The target is a NifU-like protein from [Eubacterium] brachy, possibly a single domain of it: MGETINNIKAILDQIRPFLQRDGGDIEFVEYIEDKKTVVVKLQGACSGCPGAQMTLKGVVENVMKEALPEDVQYVEAVAF

The starting binder is a nanobody (VHH) of 126 residues: QVQLVESGGGLVQAGGSLRLSCAVSGRLSPGAVIGWFRQAPGKEREFVATIYWYVGRTLYADSVKGRFTISRDTAKNMVFLQMNSLKIEDTALYYCAVDQDGDSSGDTSPSAFDYWGQGTQVTVSS

The site is mostly helical, made up of target residues E3, N6, N7, A10, I11, Q14, I15, F18, V63, E66 and A67, plus L68 in a loop. Residues are numbered sequentially along each chain, not by an antibody scheme. All structures and binding effects here are computed, and none is measured. The starting nanobody, which has no reliable modelled pose, is the first lead.

## Variant 1: R57->Y

Binder R57, in CDR2, has no contacts that can be assigned yet. Judge the R57->Y variant: does predicted binding drop?

Prediction: No, it holds steady, and the lead is unchanged. The tyrosine rests against target F18, but this aromatic contact seems insufficient by itself.

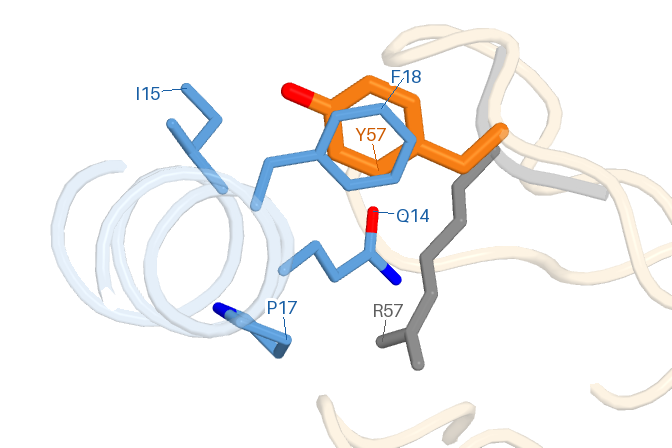
R57->Y near target Q14, I15, P17 and F18, with the old side chain gray, the new one orange and target residues blue. These views use one predicted model apiece and draw its polar contacts as dashes; some don't hold up in repeat predictions, and the text doesn't count them.

## Variant 2: R57->E

What is the net effect when the same unplaced arginine takes the mutation R57->E, reversing its charge?

Prediction: A net gain in binding, and this becomes the current lead. E57 lies against target F18 and forms a salt bridge with target R21. Tyrosine also reaches F18, so the likely advantage is charge: glutamate attracts R21, which arginine would repel.

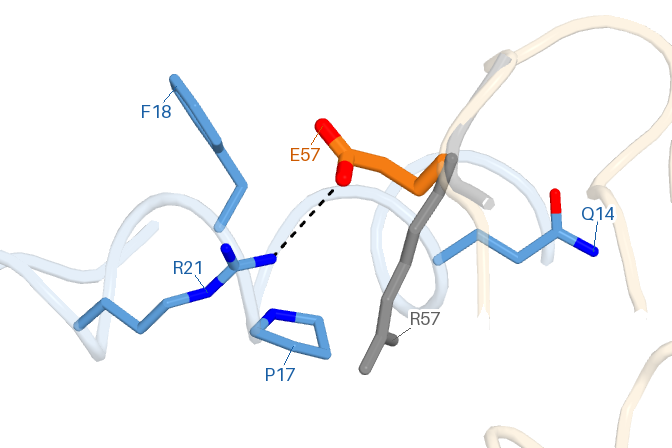
R57->E with target Q14, P17, F18 and R21.

## Variant 3: G102->R

Binder G102, in CDR3, hydrogen bonds through its backbone to target Q14. Is the G102->R variant predicted to be a poorer binder than the current lead?

Prediction: No, an equivalent binder, so G102 stays. The arginine touches target N6 and A10 in place of the Q14 bond, perhaps an even trade.

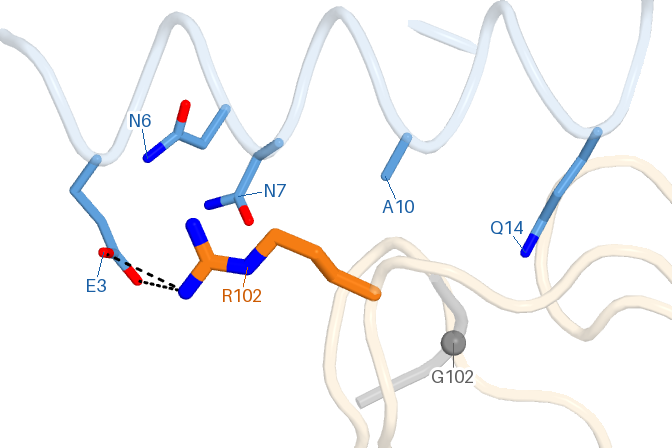
G102->R with target E3, N6, N7, A10 and Q14.

## Variant 4: Y54->I

Binder Y54, in CDR2, lies against target E66 and A67. Judge the Y54->I variant: does predicted binding drop?

Prediction: Yes, it drops sharply, and Y54 is kept. No reliable pose remains. A short, branched side chain probably cannot cover the helix surface as the flat ring does.

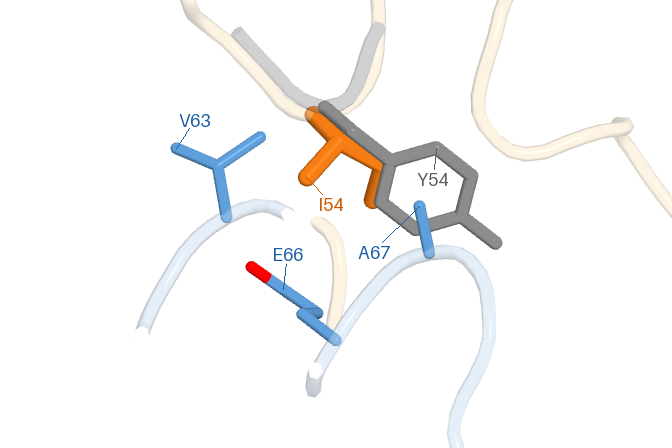
Y54->I laid onto the earlier design's pose, with target V63, E66 and A67.

## Variant 5: P30->A and E57->R

Binder P30, in CDR1, contacts target N7 and L68, while E57 meets F18 and pairs with R21. What is the net effect of P30->A together with E57->R?

Prediction: A large net loss in binding, so neither is adopted. The model no longer settles on a pose. Undoing the helpful charge reversal is a plausible cause, though this pair cannot separate the two mutations.

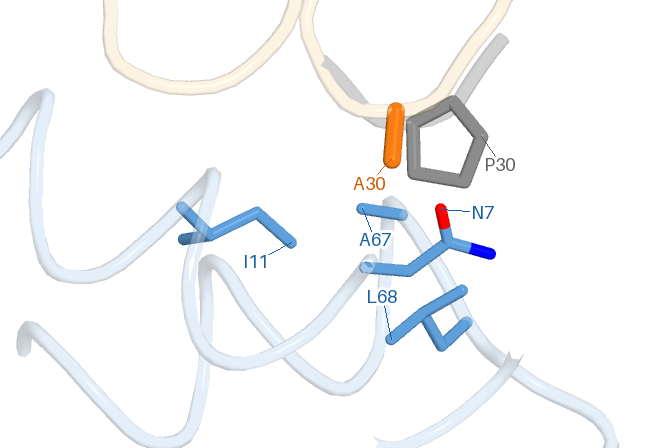
P30->A with target N7, I11, A67 and L68.

## Variant 6: V55->K

Binder V55, in CDR2, nestles against target Q14 and I15. Is the V55->K variant predicted to be a poorer binder than the current lead?

Prediction: Yes, a far poorer binder, and valine stays. The placement becomes uncertain. Lysine is long and charged, probably a bad fit for a snug spot beside the hydrophobic I15.

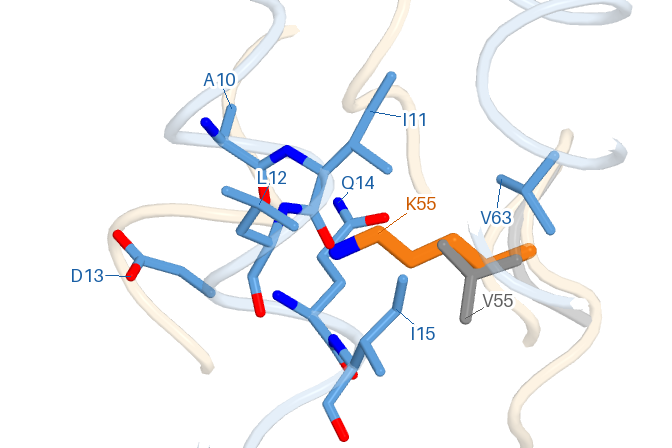
V55->K laid onto the earlier design's pose, with target I11, Q14, I15 and V63.

## Variant 7: S105->H

Binder S105, in CDR3, only grazes target P17. Judge the S105->H variant: does predicted binding drop?

Prediction: No, it holds steady, and the lead stands. Histidine finds no lasting partner, and the backbone bond from binder G102 to target Q14 disappears. That bond appears dispensable.

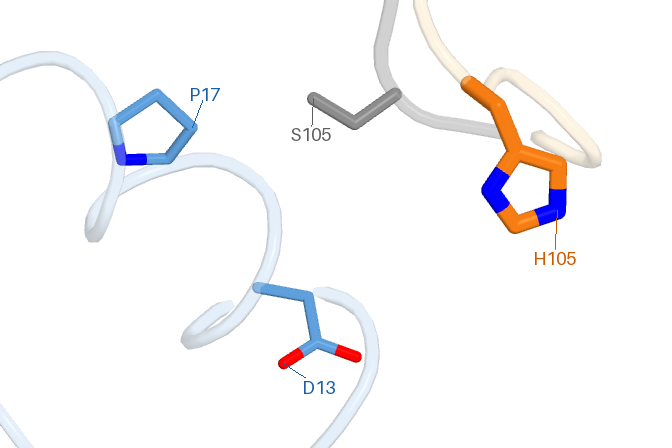
S105->H with target D13 and P17.

## Variant 8: Y54->W

What is the net effect of Y54->W, which enlarges the binder ring resting on target E66 and A67?

Prediction: A net loss in binding, so tyrosine remains. The pose is unreliable, although the loss is smaller than with isoleucine. An aromatic ring may preserve part of the fit, with tryptophan's shape matching less well.

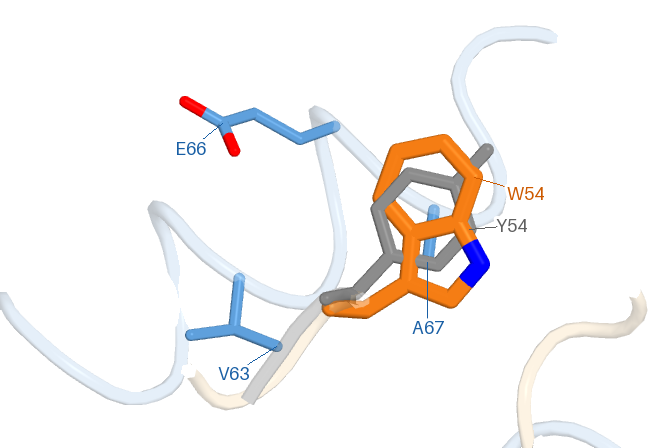
Y54->W with target V63, E66 and A67.

## Variant 9: Y54->R and G102->L

Binder Y54 covers target E66 and A67, and the G102 backbone bonds to target Q14. Is the variant with Y54->R and G102->L predicted to be a poorer binder than the current lead?

Prediction: Yes, a much poorer binder, and both are set aside. No dependable pose emerges, so there is no evidence of arginine pairing with E66. Losing the tyrosine is the likelier cause, given the other changes at 54, but leucine may contribute.

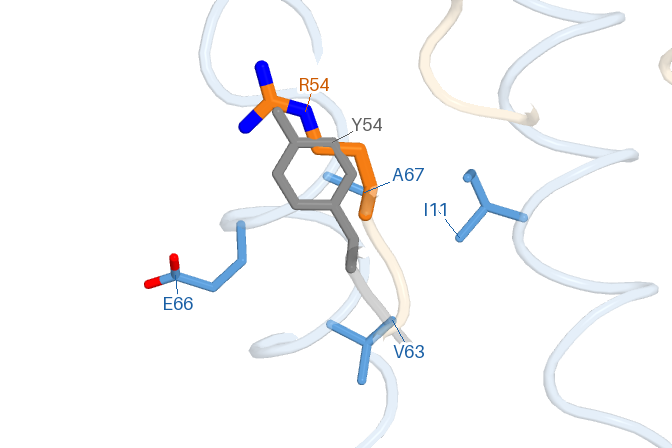
Y54->R with target I11, V63, E66 and A67.

## Variant 10: P30->L and V55->L

Binder P30 touches target N7 and L68, and V55 touches Q14 and I15. Judge the variant with P30->L and V55->L: does predicted binding drop?

Prediction: Yes, it drops steeply, leaving the lead as it is. The nanobody cannot be placed with confidence. Both positions stay nonpolar, so added bulk or altered loop shape may be responsible, at either site.

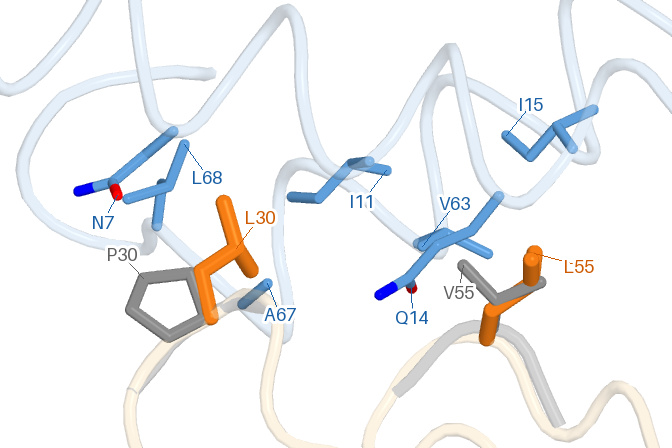
P30->L and V55->L laid onto the earlier design's pose, with target N7, Q14, I15 and L68.

## Variant 11: S105->T

Binder S105 makes only a glancing contact with target P17. What is the net effect of S105->T?

Prediction: No net effect on binding, and serine is retained. Threonine makes no persistent contact, which suggests a position at the rim of the interface.

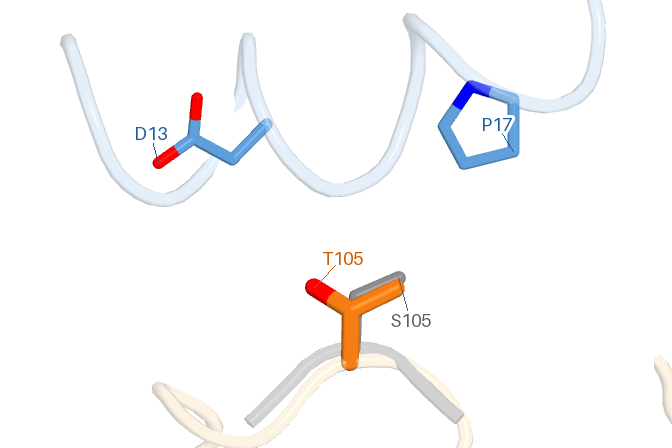
S105->T with target D13 and P17.

## Variant 12: Y54->H

Y54->H puts a smaller ring where the binder meets target E66 and A67. Is this variant predicted to be a poorer binder than the current lead?

Prediction: Yes, a poorer binder, and Y54 stays. The pose is again uncertain. Like tryptophan, histidine costs less than isoleucine, suggesting that a flat ring helps and that tyrosine's dimensions or hydroxyl suit the site best.

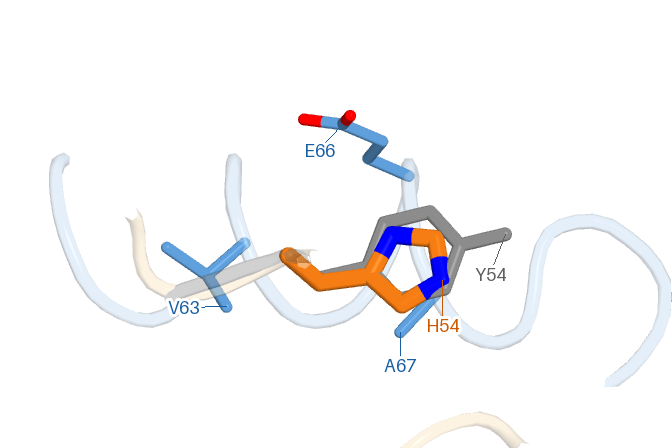
Y54->H with target V63, E66 and A67.

## Variant 13: V55->I

V55->I adds one carbon to the binder side chain touching target Q14 and I15. Judge this variant: does predicted binding drop?

Prediction: Yes, it drops sharply, so valine is kept. No trustworthy pose is found. Isoleucine shares valine's branching and hydrophobicity, which points to a tight size limit that would also exclude lysine and leucine.

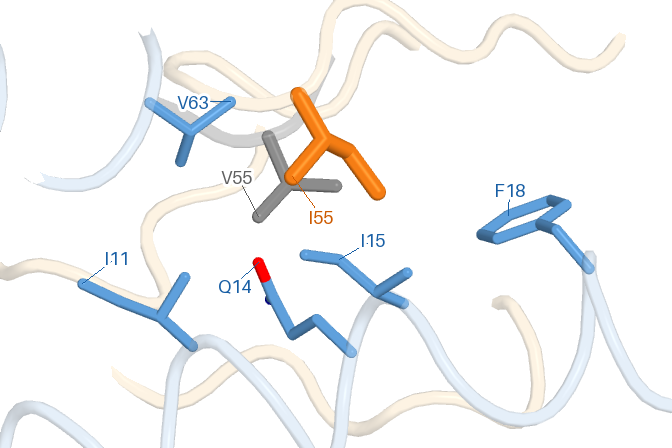
V55->I with target I11, Q14, I15, F18 and V63.

## Variant 14: P30->A

Binder P30 sits against target N7 and L68. What is the net effect of P30->A alone?

Prediction: No net effect on binding, and the lead keeps proline. Alanine contacts target N7 and I11, while the G102 bond to target Q14 is lost. A small side chain seems enough here, so the loss in variant 5 probably comes from E57->R.

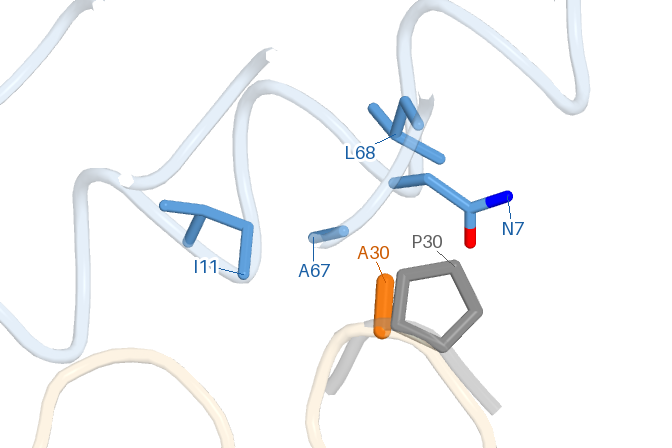
P30->A with target N7, I11, A67 and L68.

## Variant 15: G31->V

Binder G31, in CDR1, makes a backbone hydrogen bond to target Q14. Is the G31->V variant predicted to be a poorer binder than the current lead?

Prediction: No, it is a better binder and becomes the lead, carrying E57 with it. V31 keeps the bond and adds contact with target A10. Alanine's small side chain likely leaves room for valine to bury nonpolar surface, and replacing glycine may also steady the loop.

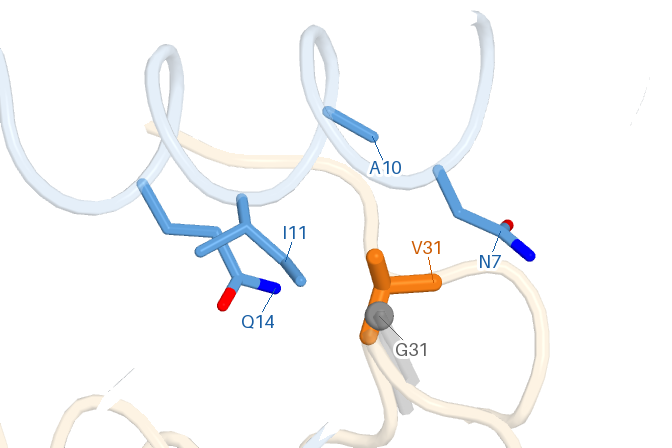
G31->V with target N7, A10, I11 and Q14.

## Variant 16: Y52->S and V55->M

In CDR2, binder Y52 leans on target Q14, and V55 on Q14 and I15. Judge the variant with Y52->S and V55->M: does predicted binding drop?

Prediction: Yes, it drops heavily, and neither is carried forward. The model gives no firm placement. Serine removes a ring and methionine lengthens a side chain that seems short of room, so either could be responsible.

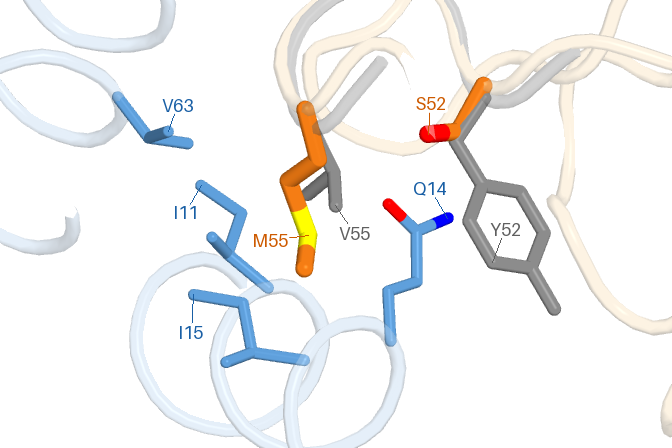
V55->M and Y52->S laid onto the earlier design's pose, with target I11, Q14, I15 and V63.

## Variant 17: S105->R

In the current lead, binder S105 has no consistent target contact. What is the net effect of S105->R?

Prediction: No net effect on binding, so serine stays. The arginine does form a salt bridge with target D13. At the rim, such a pair may barely repay the cost of shedding water and ordering a flexible side chain.

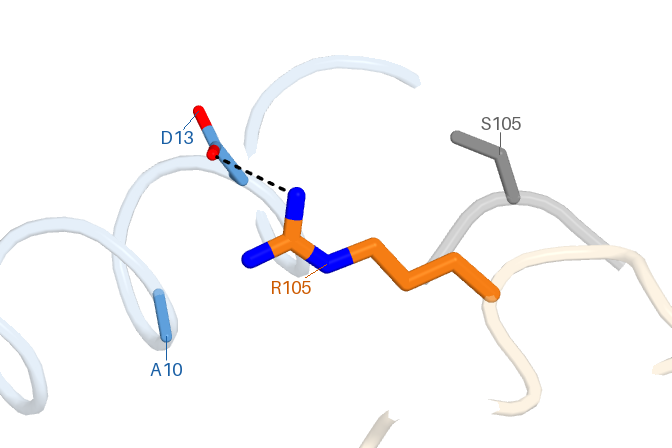
S105->R with target A10 and D13, the old binder laid onto the new pose.

## Variant 18: Y52->F and G102->R

Binder Y52 contacts target Q14, which G102 now only brushes. Is the variant with Y52->F and G102->R predicted to be a poorer binder than the current lead?

Prediction: No, it is a better binder, and both mutations join the lead. F52 touches target F18 as well as Q14. R102 forms a salt bridge with target E3, hydrogen bonds to N7 and lies along N6 and A10. Binder S105 also gains a hydrogen bond to Q14.

Removing the hydroxyl may let the ring settle near F18, while arginine's reach suits the polar end of the helix. Neither earns sole credit: Y52->F is untested alone, and G102->R makes no predicted difference in variant 3, before V31 is present.

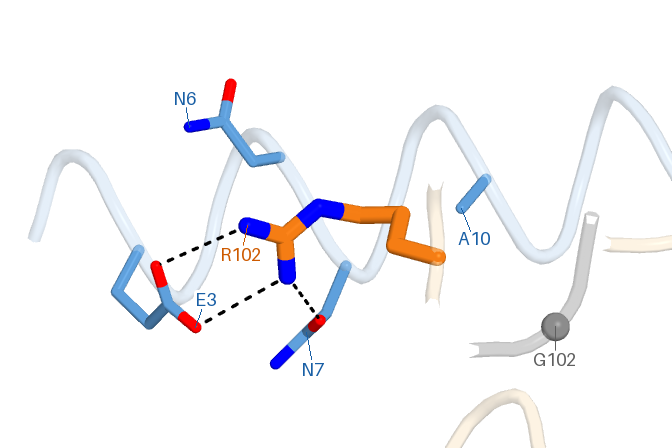
G102->R with target E3, N6, N7 and A10, the old binder laid onto the new pose.

## What this target wants from a binder

The best design overall carries G31->V, Y52->F, R57->E and G102->R: QVQLVESGGGLVQAGGSLRLSCAVSGRLSPVAVIGWFRQAPGKEREFVATIFWYVGETLYADSVKGRFTISRDTAKNMVFLQMNSLKIEDTALYYCAVDQDRDSSGDTSPSAFDYWGQGTQVTVSS

It is predicted to bind far better than the start, with moderate confidence in the modelled interface.

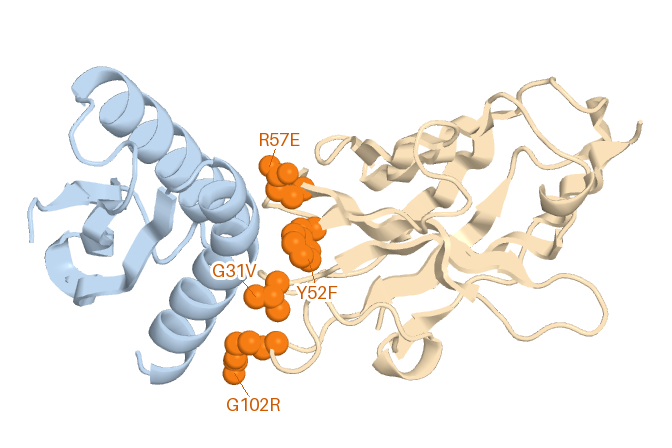
The whole final complex, target pale blue and binder pale orange, with side chains that differ from the start as orange spheres.

In CDR2, the predictions favor tyrosine at 54 against target E66 and A67, and valine at 55 against Q14 and I15. They favor glutamate at 57 beside target F18, although its salt bridge to R21 is not seen in the final model.

In CDR1, they favor valine at 31, covering target A10 while its backbone bonds to Q14. A compact residue suits 30, where proline finally touches target N7, A67 and L68. As a pair, they favor phenylalanine at 52 against Q14 and F18, and arginine at 102 reaching E3 and N7.

The predictions argue against replacing Y54, even with another ring, enlarging V55, even by one carbon, or returning arginine to 57. Position 105 tolerates every substitution tried but rewards none, so a new contact there is no guarantee of stronger predicted binding.